Q: What surface does this antibody Fv cover?

A: It lies across a loop and the neighbouring helices and strands on the FDX-ACB domain of the phenylalanine--tRNA ligase beta subunit from Leptospira biflexa serovar Patoc. All structures and binding outcomes here are computer predictions, not measurements.

Q: Here is the target: SHFPQGQLDLSLIMNESDPTESFANLVKTLRIPELESVFVQTIFQGESVGEGKKSVTYRFILMSYDKTFTQDRFKELSDRLVETAKSNGYSLR

And here is the starting Fv: VH: EVQLVQSGAEVKKPGSSVKVSCKASGYIDDDFIVSWVRQAPGQGLEWMGEIISILSLTYYAQKFQGRVTITADESTSTAYMELSSLRSEDTAVYYCARYLPGARRGVAYWGQGTLVTVSS VL: NFMLTQPHSVSESPGKTVTISCTRSSGSIRDTSLQWYQQRPGSAPTTVIYRFTFRPSGVPDRFSGSIDSSSNSASLTISGLKTEDEADYYCQSYAIGSIPGVFGGGTKLTVL

Backbone model:
Amino acid sequence: SHFPQGQLDLSLIMNESDPTESFANLVKTLRIPELESVFVQTIFQGESVGEGKKSVTYRFILMSYDKTFTQDRFKELSDRLVETAKSNGYSLR
Amino acid sequence: EVQLVQSGAEVKKPGSSVKVSCKASGYIDDDFIVSWVRQAPGQGLEWMGEIISILSLTYYAQKFQGRVTITADESTSTAYMELSSLRSEDTAVYYCARYLPGARRGVAYWGQGTLVTVSS
Amino acid sequence: NFMLTQPHSVSESPGKTVTISCTRSSGSIRDTSLQWYQQRPGSAPTTVIYRFTFRPSGVPDRFSGSIDSSSNSASLTISGLKTEDEADYYCQSYAIGSIPGVFGGGTKLTVL
């Protein structure tokens, strides 16, 4: 009665003035079937991130639409999210 | 619960334009997607375009590119679809559908439909 | 662009089970969300399945969705058919990596 769930965290470096919700909203437009929710988990600023920058960690809750959630599918979804971030001008932390 | 109420039926001449409104009432999140879908008499559903209000992005089916304009007024929770250069084959019921934000919902609320008749 | 192909019509007796297919012409069907809509005569469509297999609140559990990646298709299955299930059914999905939606041609279900 329960579909398998997974979780991904993705940390992106952006300008401190950039709206944090922009990437989350962009991901929602991709119509990823397993994506249950996406939200900002943490925001970090400090020397390791760079002046005028922030690190925003997004958490993705994934739920498979069938009874299995293979490692290959999980990696495929992770790669899509990473590629979406890179192609939209974000740097990964 | 969300209800979508569309503007009333219209009779138009070929070459003119029509603008259909779709007003949401009840509880609404600010982050929503509104799609427009039409159905000619006796025919299936045909996707026309979509607006993603929080991103101010609009997408149109290639068939309607250049003739359709979809807009939204967030202050009144109303979306609009304008179709120009009308032809008789544009006679159809036009529906708005509002998708809840986030993939976990995926559920659409549909308006009651607006009949647009194009005749000379 | 791509197409979603459905059988034109299906029929079955009350109490039986029917399956309606939806085949995607290009791109992998599993890469974007797919919905099923029911449209009774004279009414606006309503959602019976979203994201391949999930049911909205209020939709009976006798409605189910499935996917078969090897045939690049999705299916709507209605068990325990009732006369009220007589309607047109549409699948709908999206261009991969894009927003534009596409509807299948629709399937008329007759319950005899």
């Amino acid at each position: 009665s329960h579909f398998p769930q997974g979780q991904l965290d993705l940390s992106l470096i952006m300008n401190e003035s950039d709206p944090t919700e922009s990437f989350a909203n962009l991901v929602k437009t991709l119509r990823i079937p397993e994506l249950e929710s996406v939200f900002v988990q943490t925001i970090f600023q400090g020397e390791s991130v760079g002046e005028g920058k922030k690190s925003v960690t997004y958490r993705f809750i994934l739920m498979s639409y069938d009874k299995t959630f293979t490692q290959d599918r999980f990696k495929e979804l992770s790669d899509r999210l990473v590629e979406t971030a890179k192609s939209n001008g974000y740097s990964l932390r | 619960e969300v209800q979508l109420v569309q503007s009333g039926a219209e009779v138009k001449k070929p070459g003119s334009s029509v603008k259909v409104s779709c007003k949401a009432s009840g509880y609404i999140d600010d982050d929503f997607i509104v799609s427009w879908v039409r159905q000619a008499p006796g025919q299936g559903l045909e996707w026309m375009g979509e607006i993603i209000s929080i991103l101010s992005l609009t997408y149109y089916a290639q068939k309607f590119q250049g003739r359709v304009t979809i807009t939204a007024d967030e202050s009144t929770s109303t979306a609009y679809m304008e179709l120009s250069s009308l032809r008789s084959e544009d006679t159809a019921v036009y529906y708005c559908a509002r998708y809840l934000p986030g993939a976990r919902r995926g559920v659409a609320y549909w308006g009651q439909g607006t009949l647009v008749t194009v005749s000379s | 662009n791509f197409m979603l192909t459905q059988p034109h019509s299906v029929s079955e007796s009350p109490g039986k089970t029917v399956t309606i297919s939806c085949t995607r012409s290009s791109g992998s069907i599993r890469d974007t969300s797919l919905q099923w809509y029911q449209q009774r005569p004279g009414s606006a469509p309503t959602t019976v399945i979203y994201r391949f297999t999930f049911r909205p609140s209020g939709v009976p559990d006798r409605f189910s969705g499935s996917i078969d990646s090897s045939s690049n298709s999705a299916s709507l299955t209605i068990s325990g058919l009732k006369t009220e299930d007589e309607a047109d059914y549409y699948c709908q999905s999206y261009a991969i990596g894009s927003i534009p939606g596409v509807f299948g041609g629709g399937t008329k279900l007759t319950v005899l």

How do we refer to their residues?

A: Numbering is sequential along each chain, not by an antibody scheme. Binder residues are marked heavy or light, and unmarked ones are the target's. Each candidate is made from the reference, the best design so far, and compared with it.

Q: What does light F52Y do in CDR-L2?

A: It is predicted to weaken binding. Either ring rests against P33 and Y65, so the local contacts do not explain the loss. The hydroxyl may suit this largely nonpolar spot poorly, and elsewhere light R30 loses its salt bridge to E76.

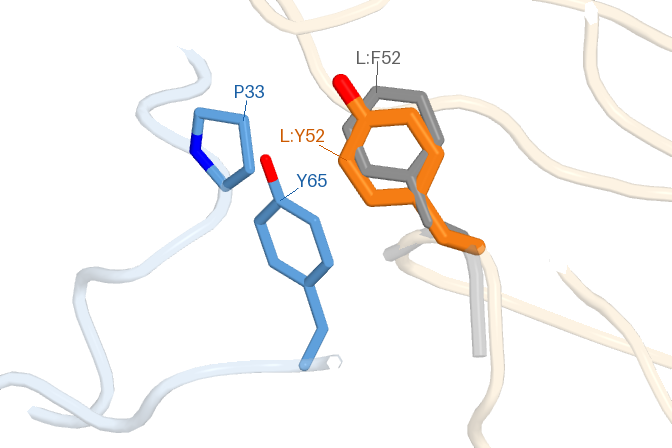
Light F52Y beside P33 and Y65, with the old side chain gray, the new one orange and target residues blue. Only one of the repeated predictions is pictured each time, with dashes for its possible hydrogen bonds; only those that persist from model to model count as bonds in the text.

Q: And light I99Q, in CDR-L3?

A: Predicted affinity is about the same. Isoleucine leans on T29, while glutamine finds no lasting partner, which suggests that this contact is dispensable.

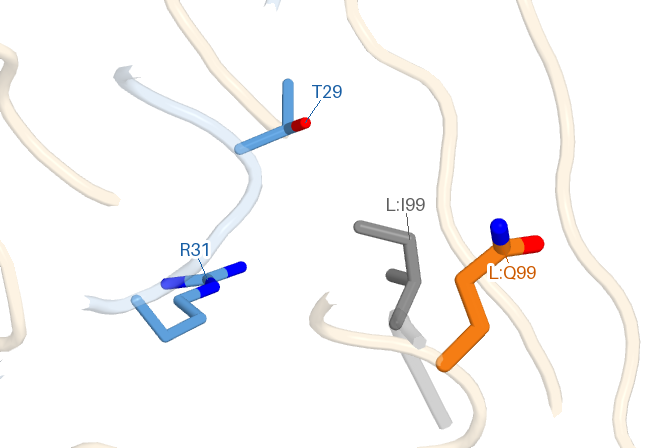
Light I99Q with target T29 and R31.

Q: What about light Y94E in the same loop?

A: This candidate is a poorer predicted binder. Tyrosine lies against R31 and hydrogen bonds to it, whereas glutamate stays in contact through a salt bridge. The charge pair apparently cannot replace the ring here, and heavy R105 also comes close to R31, which may add repulsion.

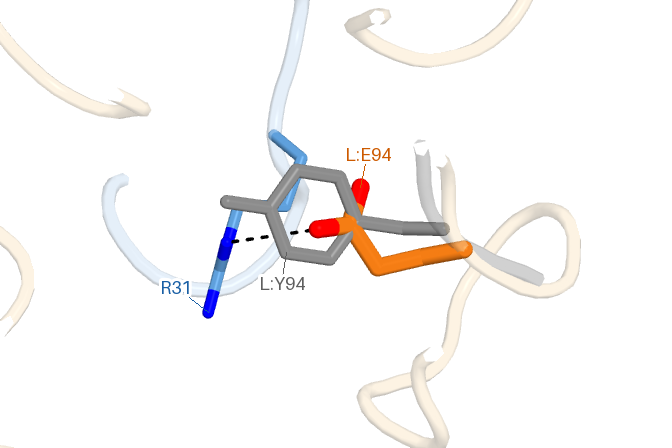
Light Y94E with target R31.

Q: How does heavy L55T with light T32I/Y94N fare?

A: Predicted affinity decreases sharply. In the reference, heavy L55 meets N25, light T32 grazes L30, R31 and P33, and light Y94 holds R31. The candidate cannot be placed reliably on the target, so its contacts are unknown and no single mutation takes the blame.

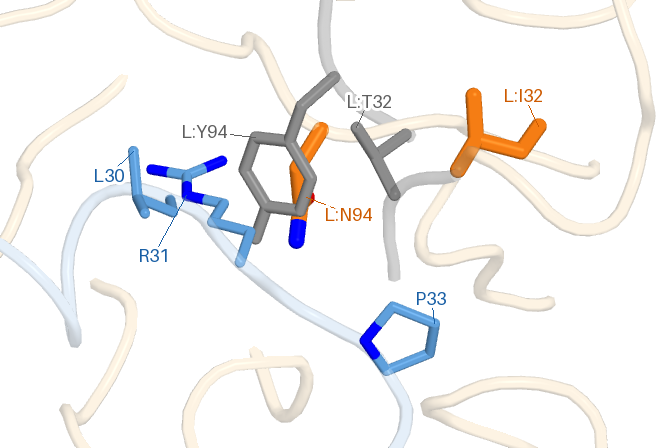
Light T32I/Y94N with target L30, R31 and P33.

Q: What happens with light R51Y/Y94F/I99L?

A: The set is predicted to be harmful. Light R51, in CDR-L2, trades a salt bridge with E36 and a hydrogen bond to the P33 backbone for simple contact with P33. Light F94 still meets R31 but lacks the bonding hydroxyl, and light L99 keeps the T29 contact. The lost polar bonds are a plausible cause.

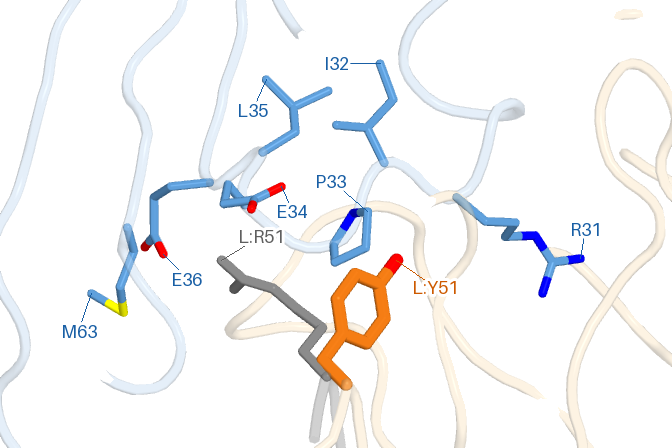
Light R51Y with target R31 through E36 and M63.

Q: And heavy E50W with light R51L/Y94E?

A: That is a far poorer predicted binder. It removes the salt bridge from heavy E50 to R31, the bonds from light R51 to P33 and E36, and the tyrosine beside R31. No trustworthy bound arrangement emerges to show what the replacements do.

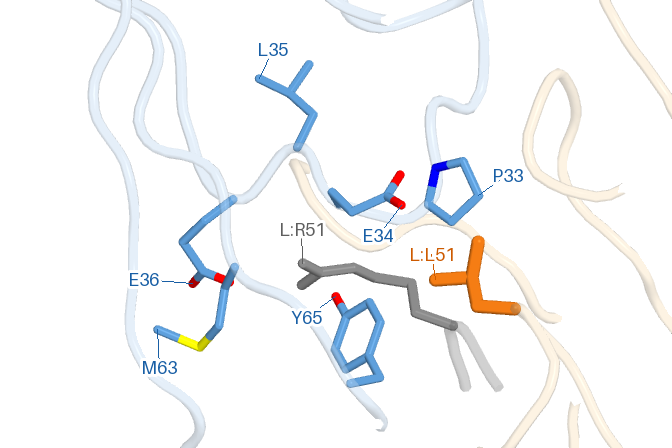
Light R51L with target P33 through E36, M63 and Y65.

Q: What does light R30Y do in CDR-L1?

A: It is predicted to be harmless, without helping. Arginine pairs with E76 but sits near the similarly charged R73. Tyrosine keeps the backbone hydrogen bond to R73, meets Y65 and bonds to K67, while light D31 loses its salt bridge to R73. Gains and losses may cancel.

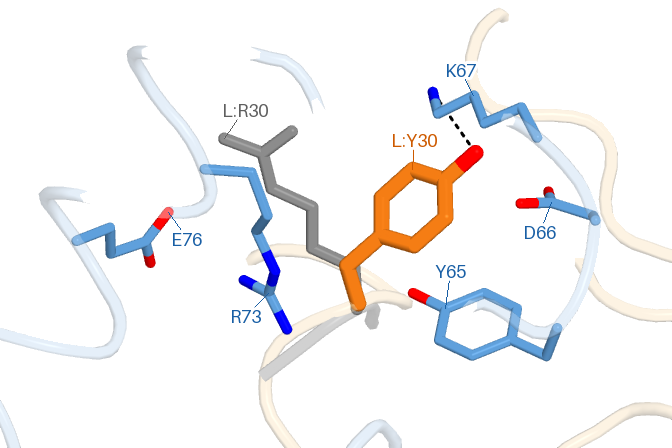
Light R30Y with target Y65, K67, R73 and E76.

Q: What about heavy E50G, in CDR-H2?

A: Predicted affinity hardly moves, although the salt bridge to R31 disappears. Either that bridge contributes little, or new hydrogen bonds from light S33 and light R51 to the target backbone compensate.

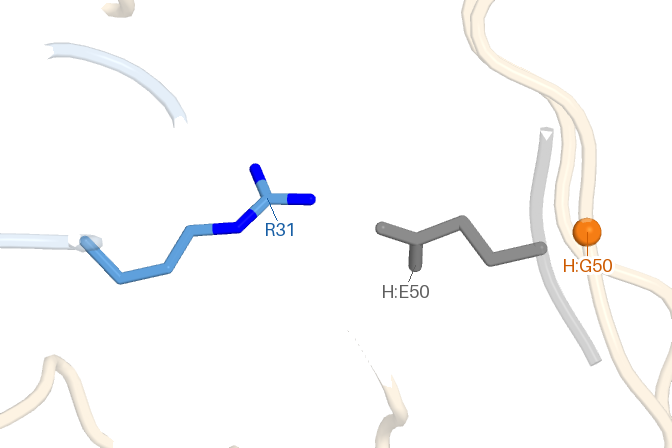
Heavy E50G with target R31.

Q: And light F54L, in CDR-L2?

A: It is a comparable predicted binder, so the starting design remains the reference. Phenylalanine spans F3, M63 and Y65, while leucine reaches only M63. The ring's full reach seems unnecessary.

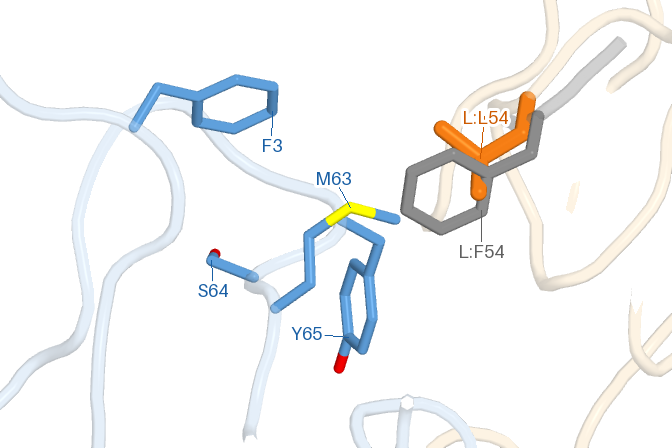
Light F54L with target F3, M63, S64 and Y65.

Q: How does heavy P101L with light F52L/T53I do?

A: Predicted affinity increases, and this candidate becomes the reference. Light L52 keeps the contacts with P33 and Y65. Light I53 gives up threonine's hydrogen bond to the Y65 backbone but touches F3 as well as Y65. In CDR-H3, heavy L101 brushes K28 and T29, where proline has no stable contact. A better nonpolar fit around F3 and Y65 is plausible, but the credit belongs to the set.

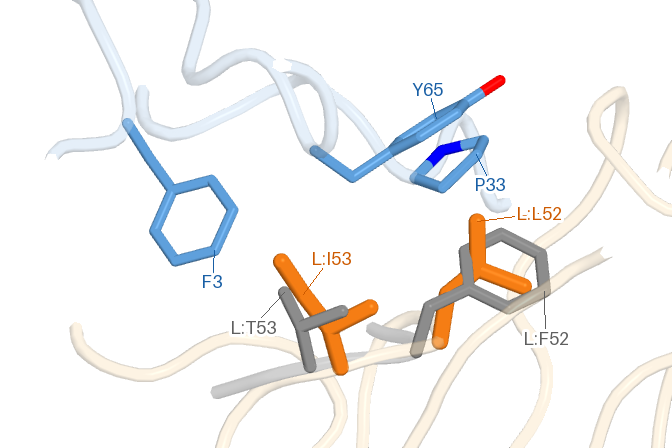
Light F52L/T53I with target F3, P33 and Y65.

Q: From there, what does light R30T do?

A: It is predicted to strengthen binding and is carried forward. Threonine retains contact with Y65 and the backbone hydrogen bond to R73. It loses the E76 salt bridge and a backbone bond to Y65, but also sheds the positive charge near R73. Relieved repulsion may help, yet tyrosine removes that charge too with no gain in the earlier reference, so size or context probably matters.

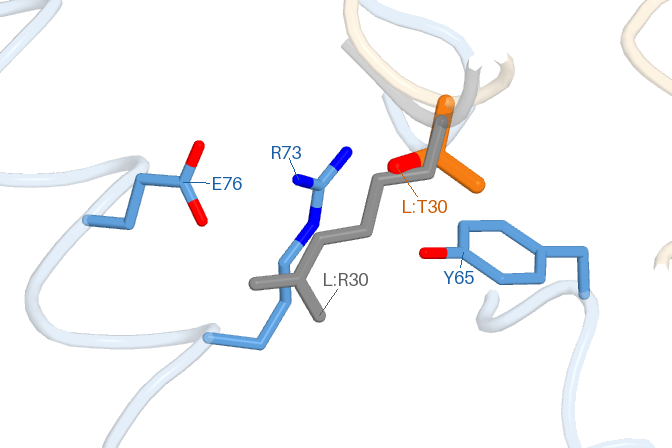
Light R30T with target Y65, R73 and E76.

Q: What about light F54I?

A: Predicted binding is essentially unchanged. In this reference the phenylalanine rests only on M63, and isoleucine has no persistent contact, again suggesting that little depends on this position.

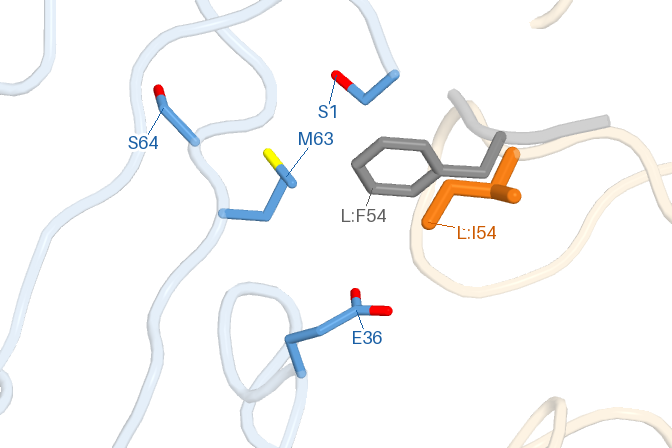
Light F54I with target E36, M63 and S64.

Q: And a charge there, with light F54K?

A: This too is predicted to be harmless, with no benefit. Lysine exchanges the M63 contact for a salt bridge with E36, while heavy L55 comes away from N25 and T29. The reference keeps phenylalanine.

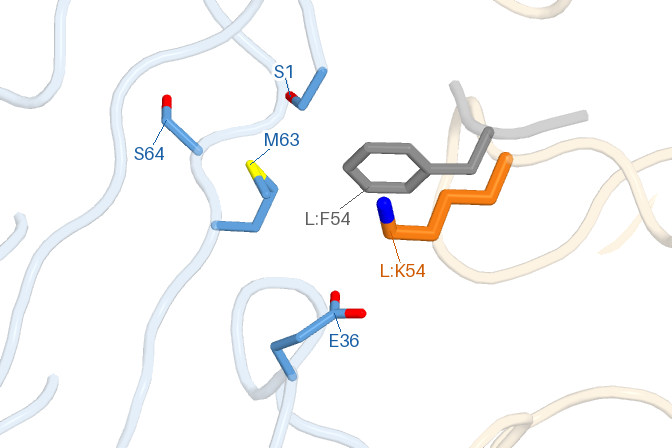
Light F54K with target E36, M63 and S64.

Q: What does heavy Y99W do in CDR-H3?

A: Predicted affinity decreases. Tyrosine has no regular partner on the target, whereas tryptophan reaches R31. Meanwhile light T32 loses R31, heavy I54 loses N25 and heavy L55 loses T29. Other contacts form, but the larger ring may disturb the fit around R31.

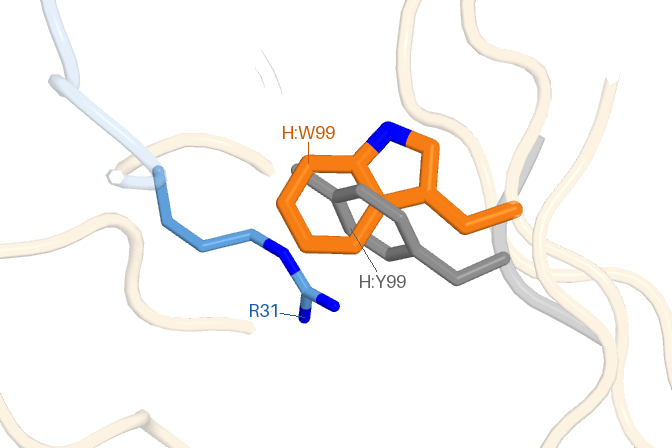
Heavy Y99W with target R31.

Q: How about heavy D31Q, in CDR-H1?

A: It is neither a better nor a poorer predicted binder. Both side chains only skim N25 and K28. Heavy I54 and heavy L55 lose their contacts with that helix at no evident cost.

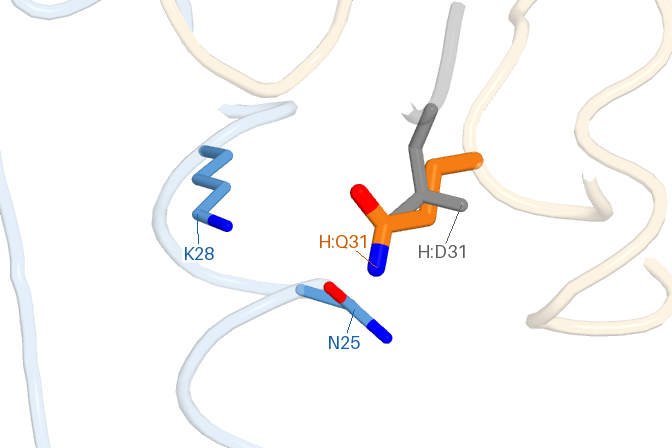
Heavy D31Q with target N25 and K28.

Q: What happens with heavy E50W and light R51N/Y94E?

A: Predicted affinity stays about level, and the reference stands. Heavy W50 loses the salt bridge to R31, while light E94 forms one. Light N51 still bonds to the P33 backbone but lets go of E34, L35 and E36. The Fv shifts, and the backbone of heavy L100, heavy L101 and heavy G102 now hydrogen bonds to R31, which may compensate. Both the reference and light residue 51 differ from the similar earlier candidate, so asparagine alone cannot be credited.

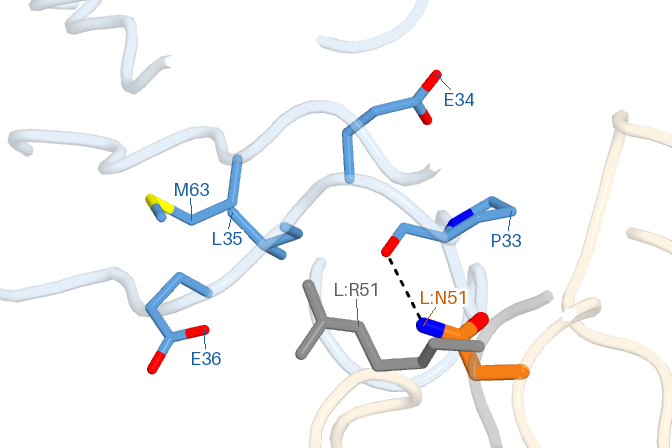
Light R51N with target P33 through E36 and M63.

Q: And light S33T, in CDR-L1?

A: This mutation is predicted to be helpful and joins the reference. Threonine stays against R31 and preserves the backbone-to-backbone hydrogen bond, though serine's side-chain bond is lost. Elsewhere heavy A103 gains E36 and light F54 gains F3. The added methyl may settle the loop, but the local contacts offer no clear explanation.

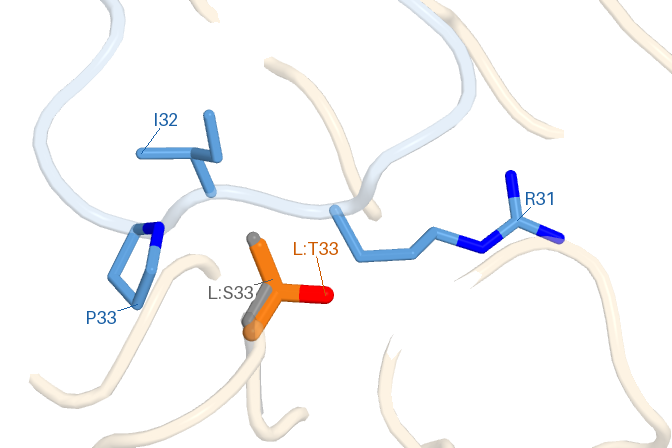
Light S33T with target R31, I32 and P33.

Q: What about heavy I54V/R105N with light T32N?

A: Predicted binding is much the same, so these are not kept. Heavy V54 still meets N25. Heavy R105 bonds to the backbone of I32 and L35, whereas its replacement only grazes K28 and R31. Light N32 stays against R31 and adds a hydrogen bond to R80, perhaps offsetting that loss.

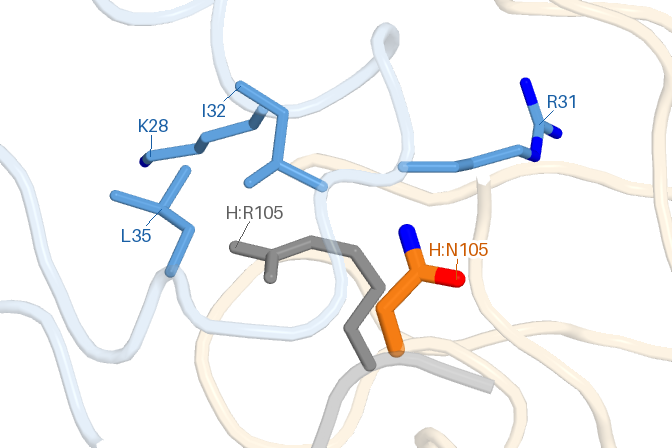
Heavy R105N with target K28, R31, I32 and L35.

Q: Which design is best overall?

A: The one carrying heavy P101L and light R30T/S33T/F52L/T53I. It is a far better predicted binder than the start, with moderate confidence in its modelled interface.

Its sequence is: VH: EVQLVQSGAEVKKPGSSVKVSCKASGYIDDDFIVSWVRQAPGQGLEWMGEIISILSLTYYAQKFQGRVTITADESTSTAYMELSSLRSEDTAVYYCARYLLGARRGVAYWGQGTLVTVSS VL: NFMLTQPHSVSESPGKTVTISCTRSSGSITDTTLQWYQQRPGSAPTTVIYRLIFRPSGVPDRFSGSIDSSSNSASLTISGLKTEDEADYYCQSYAIGSIPGVFGGGTKLTVL

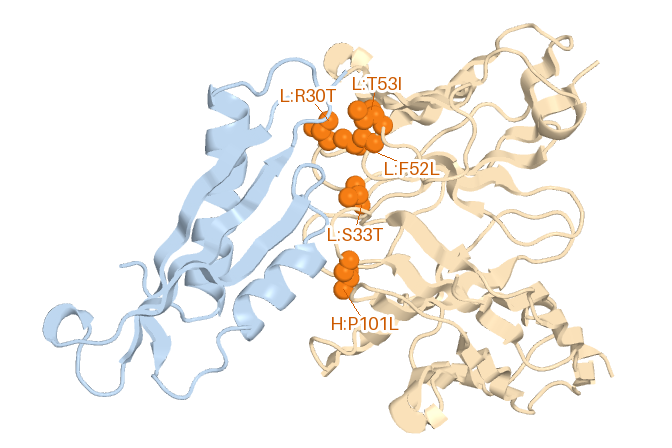
The whole final complex, with the target pale blue, the binder pale orange and side chains that differ from the start as orange spheres.

Q: So what does this target want from a binder?

A: The predictions favor a close fit along R31 to E36. Around R31, that means threonine at light 33, bonded backbone to backbone, and tyrosine at light 94. At light 51 they favor a side chain that can hydrogen bond to the target backbone, with arginine also pairing with E36. For the patch of F3, P33 and Y65, they favor leucine at light 52 and isoleucine at light 53, supported only as a set with heavy L101. Near R73, small, neutral threonine does best among the residues tried at light 30.

Light 54, light 99, heavy 31 and heavy 50 tolerate the single mutations tried. The predictions argue against tyrosine at light 52, tryptophan at heavy 99 and glutamate alone at light 94, and replacing several polar partners of R31 to E36 at once is risky. An added salt bridge is no guarantee of higher predicted affinity, and fit appears to matter more.